Biochemist: The target is a mannose-6-phosphate isomerase type II C-terminal domain-containing protein, and the binder is an antibody Fv, numbered sequentially along each chain.

Target: MSLERSDRPWGNYEVLLETSTHKIKTITVKPGARLSLQRHQKRAEHWFIVSGTALVTIAENKFEKTANSSVDIEIGQLHRIENIGRTDLIFIEVQTGTYFGEDDIERVEDDFGRA

Starting design: VH: QVQLQQSGPELVRPGVSVKISCKGSGHTSTNYSTHWVRQSHVKSLEWIGVIYNSDDDTNYNQRFKGKATMTVDKSSSTAYLELARLTSEDSAIYYCSRDEETEYGLKNYWGQGTTLTVSS VL: DIMLTQSPLSLPVSLGDQASISCRSSQGLSRYSDINLLEWYLQKPGQSPKLLIYKASNRASGVPDRFSGSGSGTDFILKISRVEAEDLGVYYCFQIYKAPYTFGGGTKLEIK

Predicted starting complex, target first:
Amino acid sequence: MSLERSDRPWGNYEVLLETSTHKIKTITVKPGARLSLQRHQKRAEHWFIVSGTALVTIAENKFEKTANSSVDIEIGQLHRIENIGRTDLIFIEVQTGTYFGEDDIERVEDDFGRA
Amino acid sequence: QVQLQQSGPELVRPGVSVKISCKGSGHTSTNYSTHWVRQSHVKSLEWIGVIYNSDDDTNYNQRFKGKATMTVDKSSSTAYLELARLTSEDSAIYYCSRDEETEYGLKNYWGQGTTLTVSS
Amino acid sequence: DIMLTQSPLSLPVSLGDQASISCRSSQGLSRYSDINLLEWYLQKPGQSPKLLIYKASNRASGVPDRFSGSGSGTDFILKISRVEAEDLGVYYCFQIYKAPYTFGGGTKLEIK
């Protein structure tokens, strides 16, 4: 049962759990869409790819990830995920750190004008 | 191995609606997309739209909005294309195509086609 | 709508020949990366289309290595290094860059 659902131009996310030590989302990205290029000062993230095909950006490096693979995002590290496939991209995001508010997000590039 | 079986040919009069089915078997995942495409002698291949099985979201070719309605029945792995207010210009072969993405790559499947003839 | 223009419309060959089919797009097909969202399909007589190439150059499962795709931006080529009888039919390019997704007009590969 999700605590929160947010519809976005690129797809949606649902918050599955939030505690003082971690926050967990399931995130769906439509084919051809990508999230903003962003970083956070107070949290790290772990991404587990459930289904679909992603192009992941970490700093200036890009690499492809498919189902059952994972990615670690360090605090302050610039990152982005793009659905380069033809089905929905579904991944689990585990946030760890000291603060999980959306106001910790710094968007460097955004296809939808939120940067 | 996935197989897509479409419903049989339709011969109908102008103005009615038809509903074409595309039943899949052999899927290993419920995260697939179903595309609908038609092929006529005059216009060759035209993309109608896509429906995503994971969340039922759709994206229609604007040319077919109001004409086509795509739905899915997840329990039977069946996608449907409903076509309304048929005219002779809708006579074509209608195909469903599905994509599955696995850790080993893209798999793409096509149904056998459903011939629709709209007589005058 | 993105228009895809294929040439030639008909390509007569002898078995064993190399064949080249061109697809030109009215706009670029690379959205955010070097990935070009252009596909190639073969439709044999009386059959449904079958995917040969996706992302401009990736062969689909089961497609022989005599098929290769190349190109970027607006210009794309499908090559068949040694044509076999099973390769005859109509070849279509297809863009999945921007909805509505669109097909080229087709190139018929046939025996001289």
């Amino acid at each position: 049962m999700s605590l929160e659902r947010s519809d976005r131009p690129w797809g949606n996310y649902e918050v599955l759990l939030e505690t003082s030590t971690h926050k967990i989302k399931t995130i769906t990205v439509k084919p051809g869409a990508r999230l903003s290029l962003q970083r956070h000062q107070k949290r790290a993230e772990h991404w587990f790819i459930v289904s679909g095909t992603a192009l992941v950006t970490i700093a200036e490096n890009k690499f492809e990830k498919t189902a059952n693979s994972s990615v670690d995002i360090e605090i302050g590290q610039l990152h982005r995920i793009e659905n380069i496939g033809r089905t929905d991209l579904i991944f689990i995001e585990v946030q760890t750190g000291t603060y999980f508010g959306e106001d910790d997000i710094e968007r460097v590039e955004d296809d939808f004008g939120r940067a | 191995q996935v197989q897509l079986q479409q419903s049989g040919p339709e011969l109908v009069r102008p103005g009615v609606s038809v509903k074409i089915s595309c039943k899949g078997s052999g899927h290993t995942s419920t995260n697939y997309s179903t595309h609908w495409v038609r092929q006529s002698h005059v216009k060759s291949l035209e993309w109608i739209g896509v429906i995503y099985n994971s969340d039922d979201d759709t994206n229609y070719n604007q040319r077919f909005k109001g004409k086509a309605t795509m739905t899915v029945d997840k329990s039977s792995s069946t996608a449907y294309l409903e076509l309304a207010r048929l005219t002779s210009e809708d006579s074509a072969i209608y195909y469903c195509s599905r994509d599955e993405e696995t850790e080993y790559g893209l798999k793409n499947y096509w149904g056998q086609g459903t011939t629709l003839t709209v007589s005058s | 709508d993105i228009m895809l223009t294929q040439s030639p419309l008909s390509l007569p060959v002898s078995l064993g020949d190399q064949a080249s089919i061109s697809c030109r797009s009215s706009q670029g097909l690379s959205r955010y990366s070097d990935i070009n969202l252009l596909e190639w399909y073969l439709q044999k007589p009386g059959q449904s289309p079958k995917l040969l190439i996706y992302k401009a150059s990736n062969r689909a499962s089961g497609v022989p290595d005599r098929f290769s795709g190349s190109g970027s931006g607006t210009d794309f080529i499908l090559k068949i290094s040694r044509v076999e009888a099973e390769d005859l039919g109509v070849y279509y390019c297809f863009q999945i860059y921007k909805a509505p997704y669109t097909f080229g007009g087709g190139t018929k590969l046939e025996i001289k």

How does the antibody sit?

Structural biologist: Mostly on loops around the target's R86, which pairs with VH D99 and VL E39, hydrogen-bonds to VL Y41 and lies against VH L106 and VL I96. VH S33 and E101 hold its backbone, while CDR-H2 covers the target's K30, P31 and D88. Every structure and outcome here is computed, so real binding may differ.

Biochemist: VL Y32, in CDR-L1, rests on the target's R34, E82 and D111. How does Y32L stack up against the starting design?

Structural biologist: Roughly level in predicted binding, so the start remains the running best. Leucine meets the target's L55 and K62 instead, while VL R31 pairs with E82 and touches I84. Those contacts may offset the lost ones.

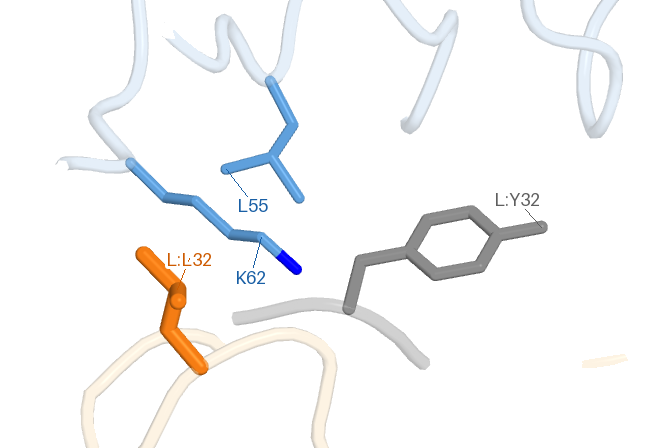
VL Y32L near target L55 and K62, with the old binder laid onto the new pose (old side chain gray, new orange, target blue). Each close-up shows one of several predicted models, with close polar atoms joined by dashes; only those that persist from model to model count as bonds in the text.

Biochemist: VL K98, in CDR-L3, has no steady target contact. Should I expect K98N to boost binding?

Structural biologist: No, expect no change. Asparagine makes no lasting contact either, so the charge probably matters little here.

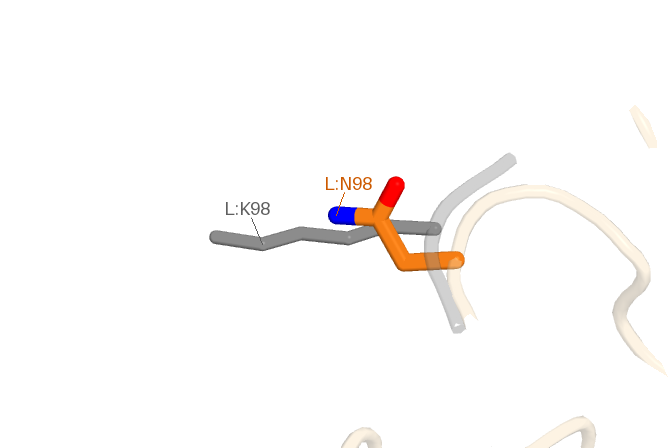
VL K98N, with no target residue close enough to draw.

Biochemist: In CDR-H3, VH D99 salt-bridges the target's R86 and VH L106 lies against it. VL S33 grazes L55 and E82. Do D99E, L106I and S33G together reduce affinity?

Structural biologist: Yes, predicted affinity falls sharply. No reliable pose emerges, so new contacts are unknown. Reshaping two of R86's partners may spoil its fit, but no single swap can be blamed.

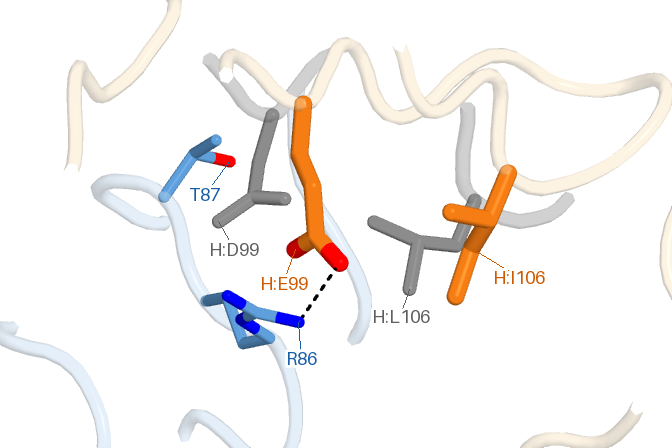
VH D99E and L106I with target R86 and T87.

Biochemist: VH S54 hydrogen-bonds to the target's D88, and VL R31 brushes G32. I'm curious whether VH S54H with VL R31Q and K98N holds the target more firmly.

Structural biologist: No, about as firmly, by prediction. Histidine trades the hydrogen bond for packing on D88 and I90, and VH E103 gains a backbone hydrogen bond with T66. Q31 still only brushes G32, and N98 stays clear. Gains and losses could be cancelling.

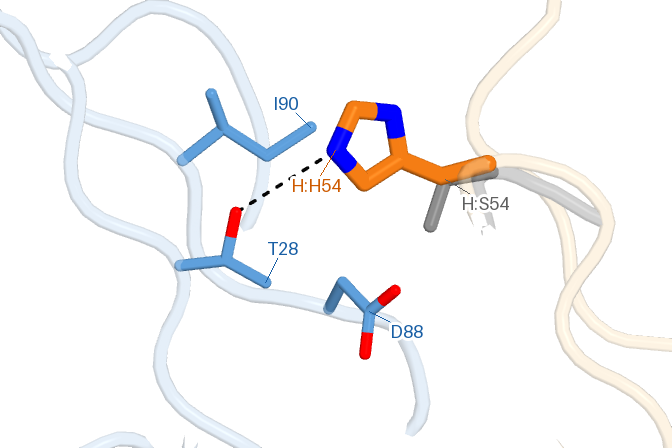
VH S54H with target T28, D88 and I90.

Biochemist: VL F94, in CDR-L3, just reaches the target's R86. How does F94I compare with the running best?

Structural biologist: About even in the model. Isoleucine loses that faint contact, which presumably contributes little.

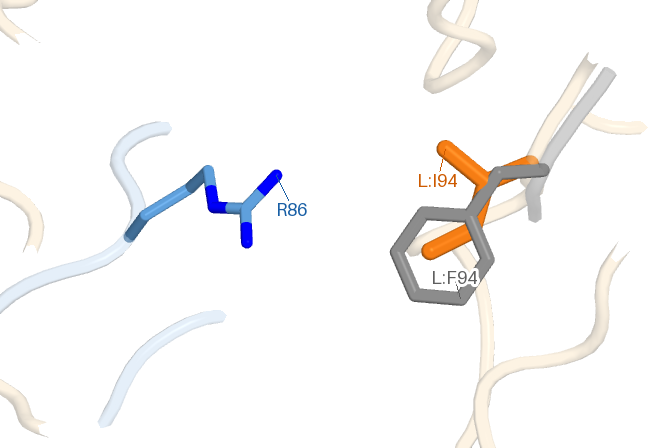
VL F94I with target R86.

Biochemist: VH S33 hydrogen-bonds to the backbone of the target's R86, VH N108 skims that residue, and VL S33 skims L55 and E82. Should VH S33R and N108L with VL S33R boost binding?

Structural biologist: No, expect a steep decline, with no trustworthy pose. An arginine at VH 33 could crowd and repel R86, though the other swaps may contribute.

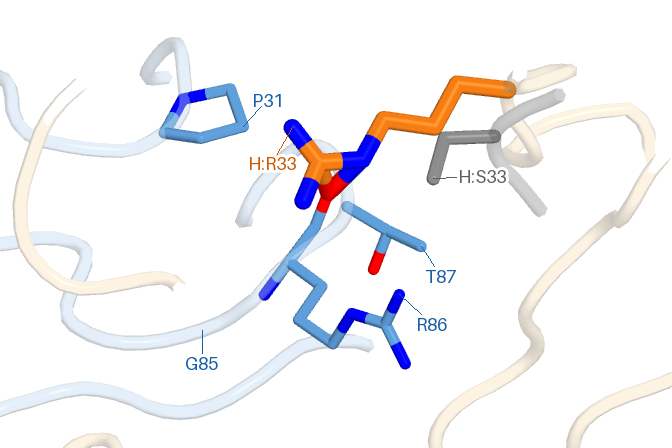
VH S33R with target P31, G85, R86 and T87.

Biochemist: VL R31 grazes the target's G32, while VL N36 and K98 make no steady contact. Does combining R31Q, N36S and K98N reduce affinity?

Structural biologist: Yes, computed affinity decreases. Q31 settles against G32 and the other two stay clear, which doesn't explain the drop. N36 might support the shape of CDR-L1, but its swap isn't isolated.

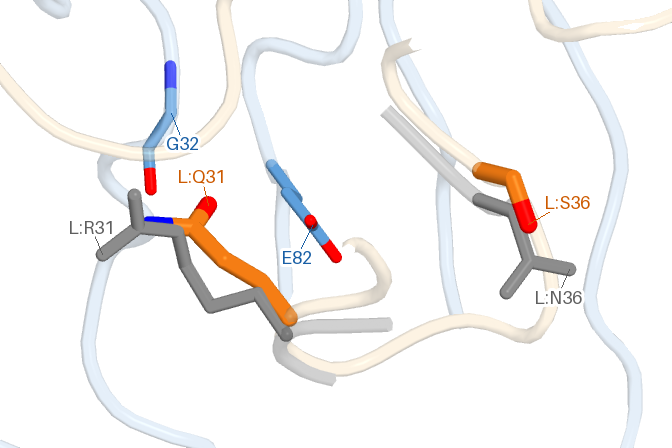
VL R31Q and N36S with target G32 and E82.

Biochemist: VH E103 hydrogen-bonds to the target's N68, VL Y32 rests on R34, E82 and D111, and VL S33 brushes L55 and E82. Would E103Q, Y32D and S33V leave the target bound more firmly?

Structural biologist: No, the model holds it about as firmly. Q103 keeps the hydrogen bond, D32 meets K62, and V33 loses contact. VL R31 again reaches E82 and I84, suggesting that CDR-L1 has another way to sit when the tyrosine goes.

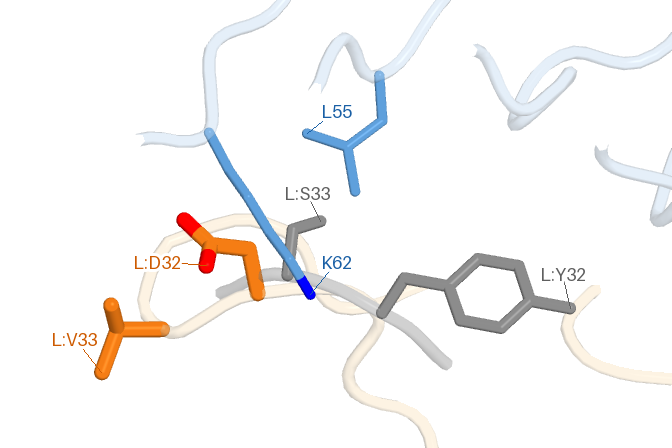
VL Y32D and S33V near target L55 and K62, with the old binder laid onto the new pose.

Biochemist: VH Y52 lies on the target's P31 and D88. VH E101 touches G85 and hydrogen-bonds to T53, T87 and the backbone of R86 and T87. How does Y52F with E101D and the non-contacting VL K98N stack up?

Structural biologist: Ahead in predicted binding, so all three carry forward as the running best. F52 keeps P31 but leaves D88. D101 gives up T53, keeps the other hydrogen bonds and nestles against G52, G85 and T87. VL Y41 loses its bond to R86. The shorter acid may fit this loop more snugly. K98N alone is neutral, which points to the VH swaps without separating them.

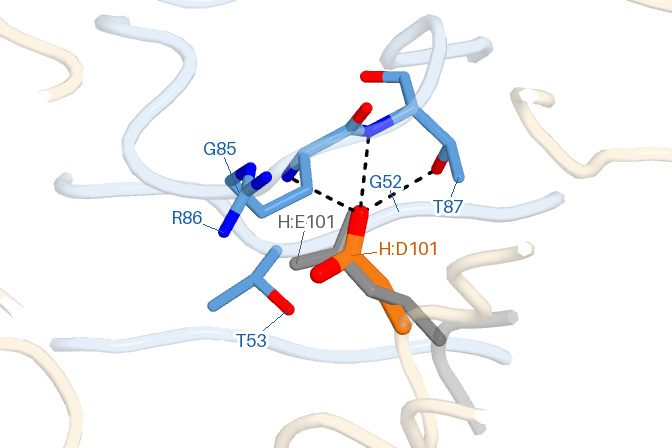
VH E101D with target G52, T53, G85, R86 and T87.

Biochemist: In that design, VL R31 still only brushes the target's G32. Should I expect R31F to boost binding?

Structural biologist: No, expect a large decline. Phenylalanine packs against G32 and E82, and VH F52 regains D88, yet the added contact doesn't help. A hydrophobic ring may be a poor neighbor for the acidic E82.

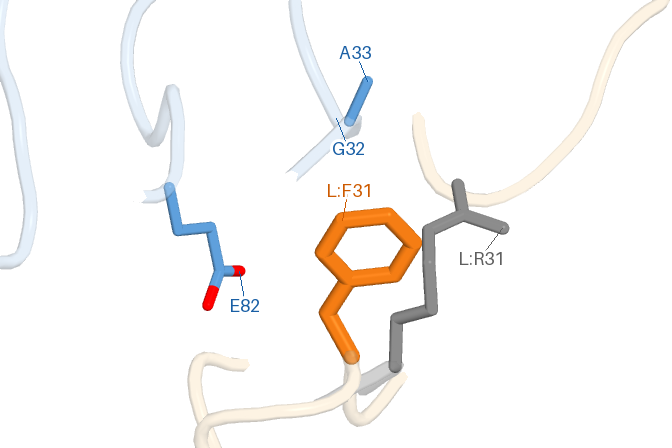
VL R31F with target G32, A33 and E82.

Biochemist: VL K55, in CDR-L2, hydrogen-bonds to the backbone of the target's I84. Does K55V reduce affinity?

Structural biologist: Yes, it is predicted to. Valine makes no steady contact. Its short side chain cannot donate that hydrogen bond, which probably accounts for the loss.

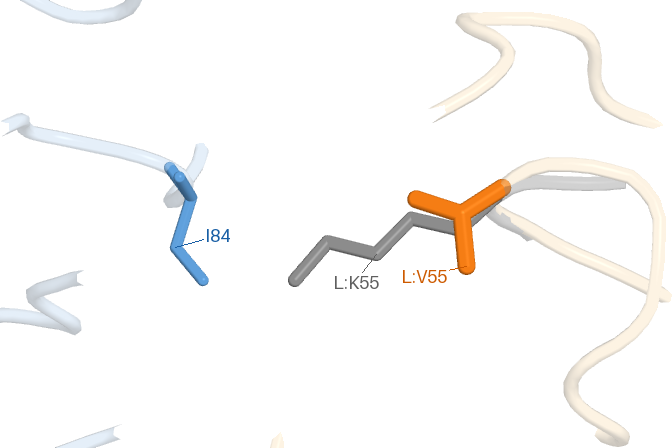
VL K55V with target I84.

Biochemist: VH D99 packs against the target's R86 and salt-bridges it. I'm curious whether D99E alone gives a firmer hold.

Structural biologist: No, a looser one is predicted. Both interactions survive, VH F52 touches D88, and VL S33 gains a hydrogen bond to E82, so the contacts don't explain it. Perhaps the extra methylene strains the fit around R86.

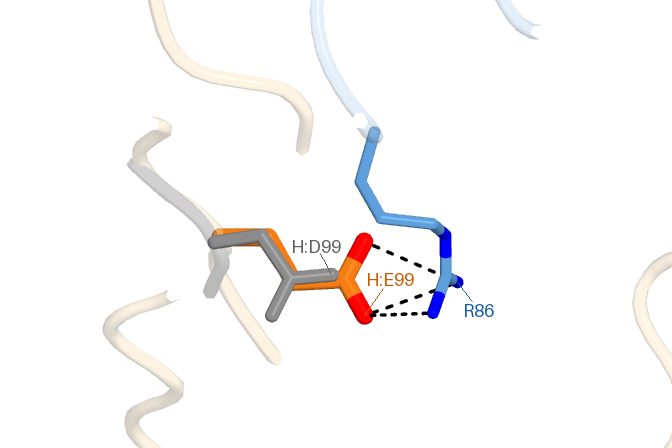
VH D99E with target R86.

Biochemist: VH F52 rests on the target's P31. VH T102 now grazes T53 and T66, and VH E103 grazes T66 and A67. How does F52L with T102I and E103F compare with the running best?

Structural biologist: Far behind in predicted binding, and the model cannot place it with confidence. Losing the ring against proline could hurt, as could putting two greasy side chains beside threonines, but the effects can't be separated.

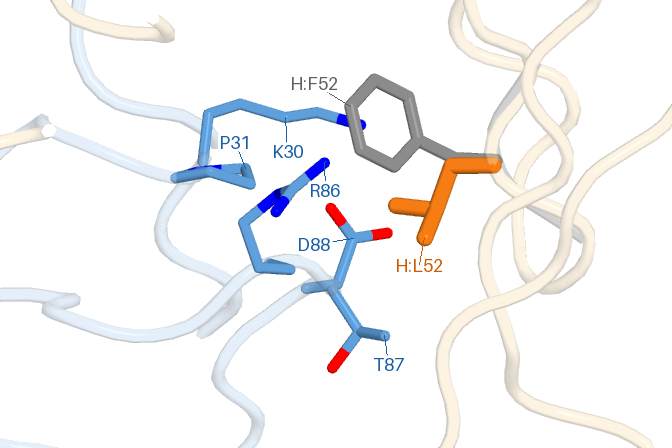
VH F52L with target K30, P31, R86, T87 and D88, the variant laid onto the earlier design's pose.

Biochemist: VH S54, in CDR-H2, hydrogen-bonds to the target's D88. Should S54H alone boost binding?

Structural biologist: Yes, a boost is likely, and this becomes the running best. Histidine packs on D88 and I90 and hydrogen-bonds to T28, so it seems to offer useful reach while staying polar. The earlier, level design with S54H lacks that T28 bond, though it also differs at other positions.

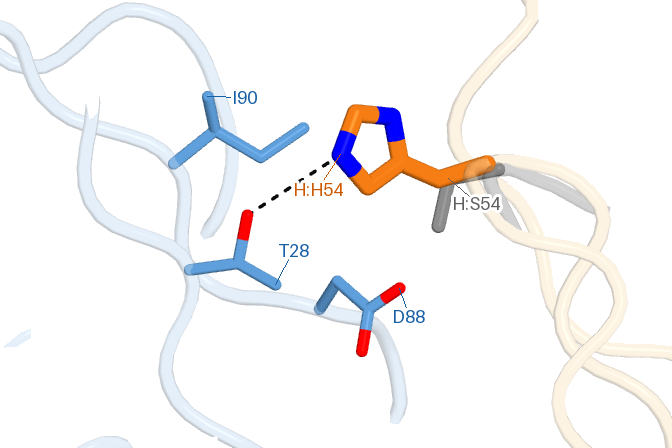
VH S54H with target T28, D88 and I90.

Biochemist: Which design is best overall?

Structural biologist: That one, carrying VH Y52F, S54H and E101D with VL K98N. It is predicted to bind better than the start, with moderate confidence in the interface.

Final design: VH: QVQLQQSGPELVRPGVSVKISCKGSGHTSTNYSTHWVRQSHVKSLEWIGVIFNHDDDTNYNQRFKGKATMTVDKSSSTAYLELARLTSEDSAIYYCSRDEDTEYGLKNYWGQGTTLTVSS VL: DIMLTQSPLSLPVSLGDQASISCRSSQGLSRYSDINLLEWYLQKPGQSPKLLIYKASNRASGVPDRFSGSGSGTDFILKISRVEAEDLGVYYCFQIYNAPYTFGGGTKLEIK

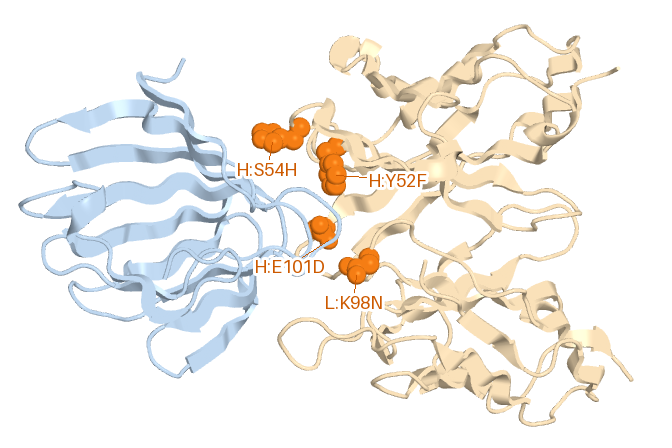
The final complex, target pale blue and binder pale orange, with side chains that differ from the start as orange spheres.

Biochemist: So what does this target want from a binder?

Structural biologist: The predictions favor surrounding its R86 with acids at VH 99 and VL 39, and aliphatic side chains at VH 106 and VL 96. Aspartate is preferred to glutamate at VH 99. The backbone of the target's 84–88 stretch takes hydrogen bonds from VL K55 and VH N31, S33 and D101. In CDR-H2, the favored design has an aromatic ring at 52 against P31, histidine at 54 reaching T28 and I90, and aspartates at 55 and 57 pairing with K30.

VL 32, 94 and 98 tolerate the swaps tried. The predictions argue against phenylalanine at VL 31, losing the hydrogen-bond donor at VL 55 and, less certainly, crowding R86 or making the tip of CDR-H3 greasy.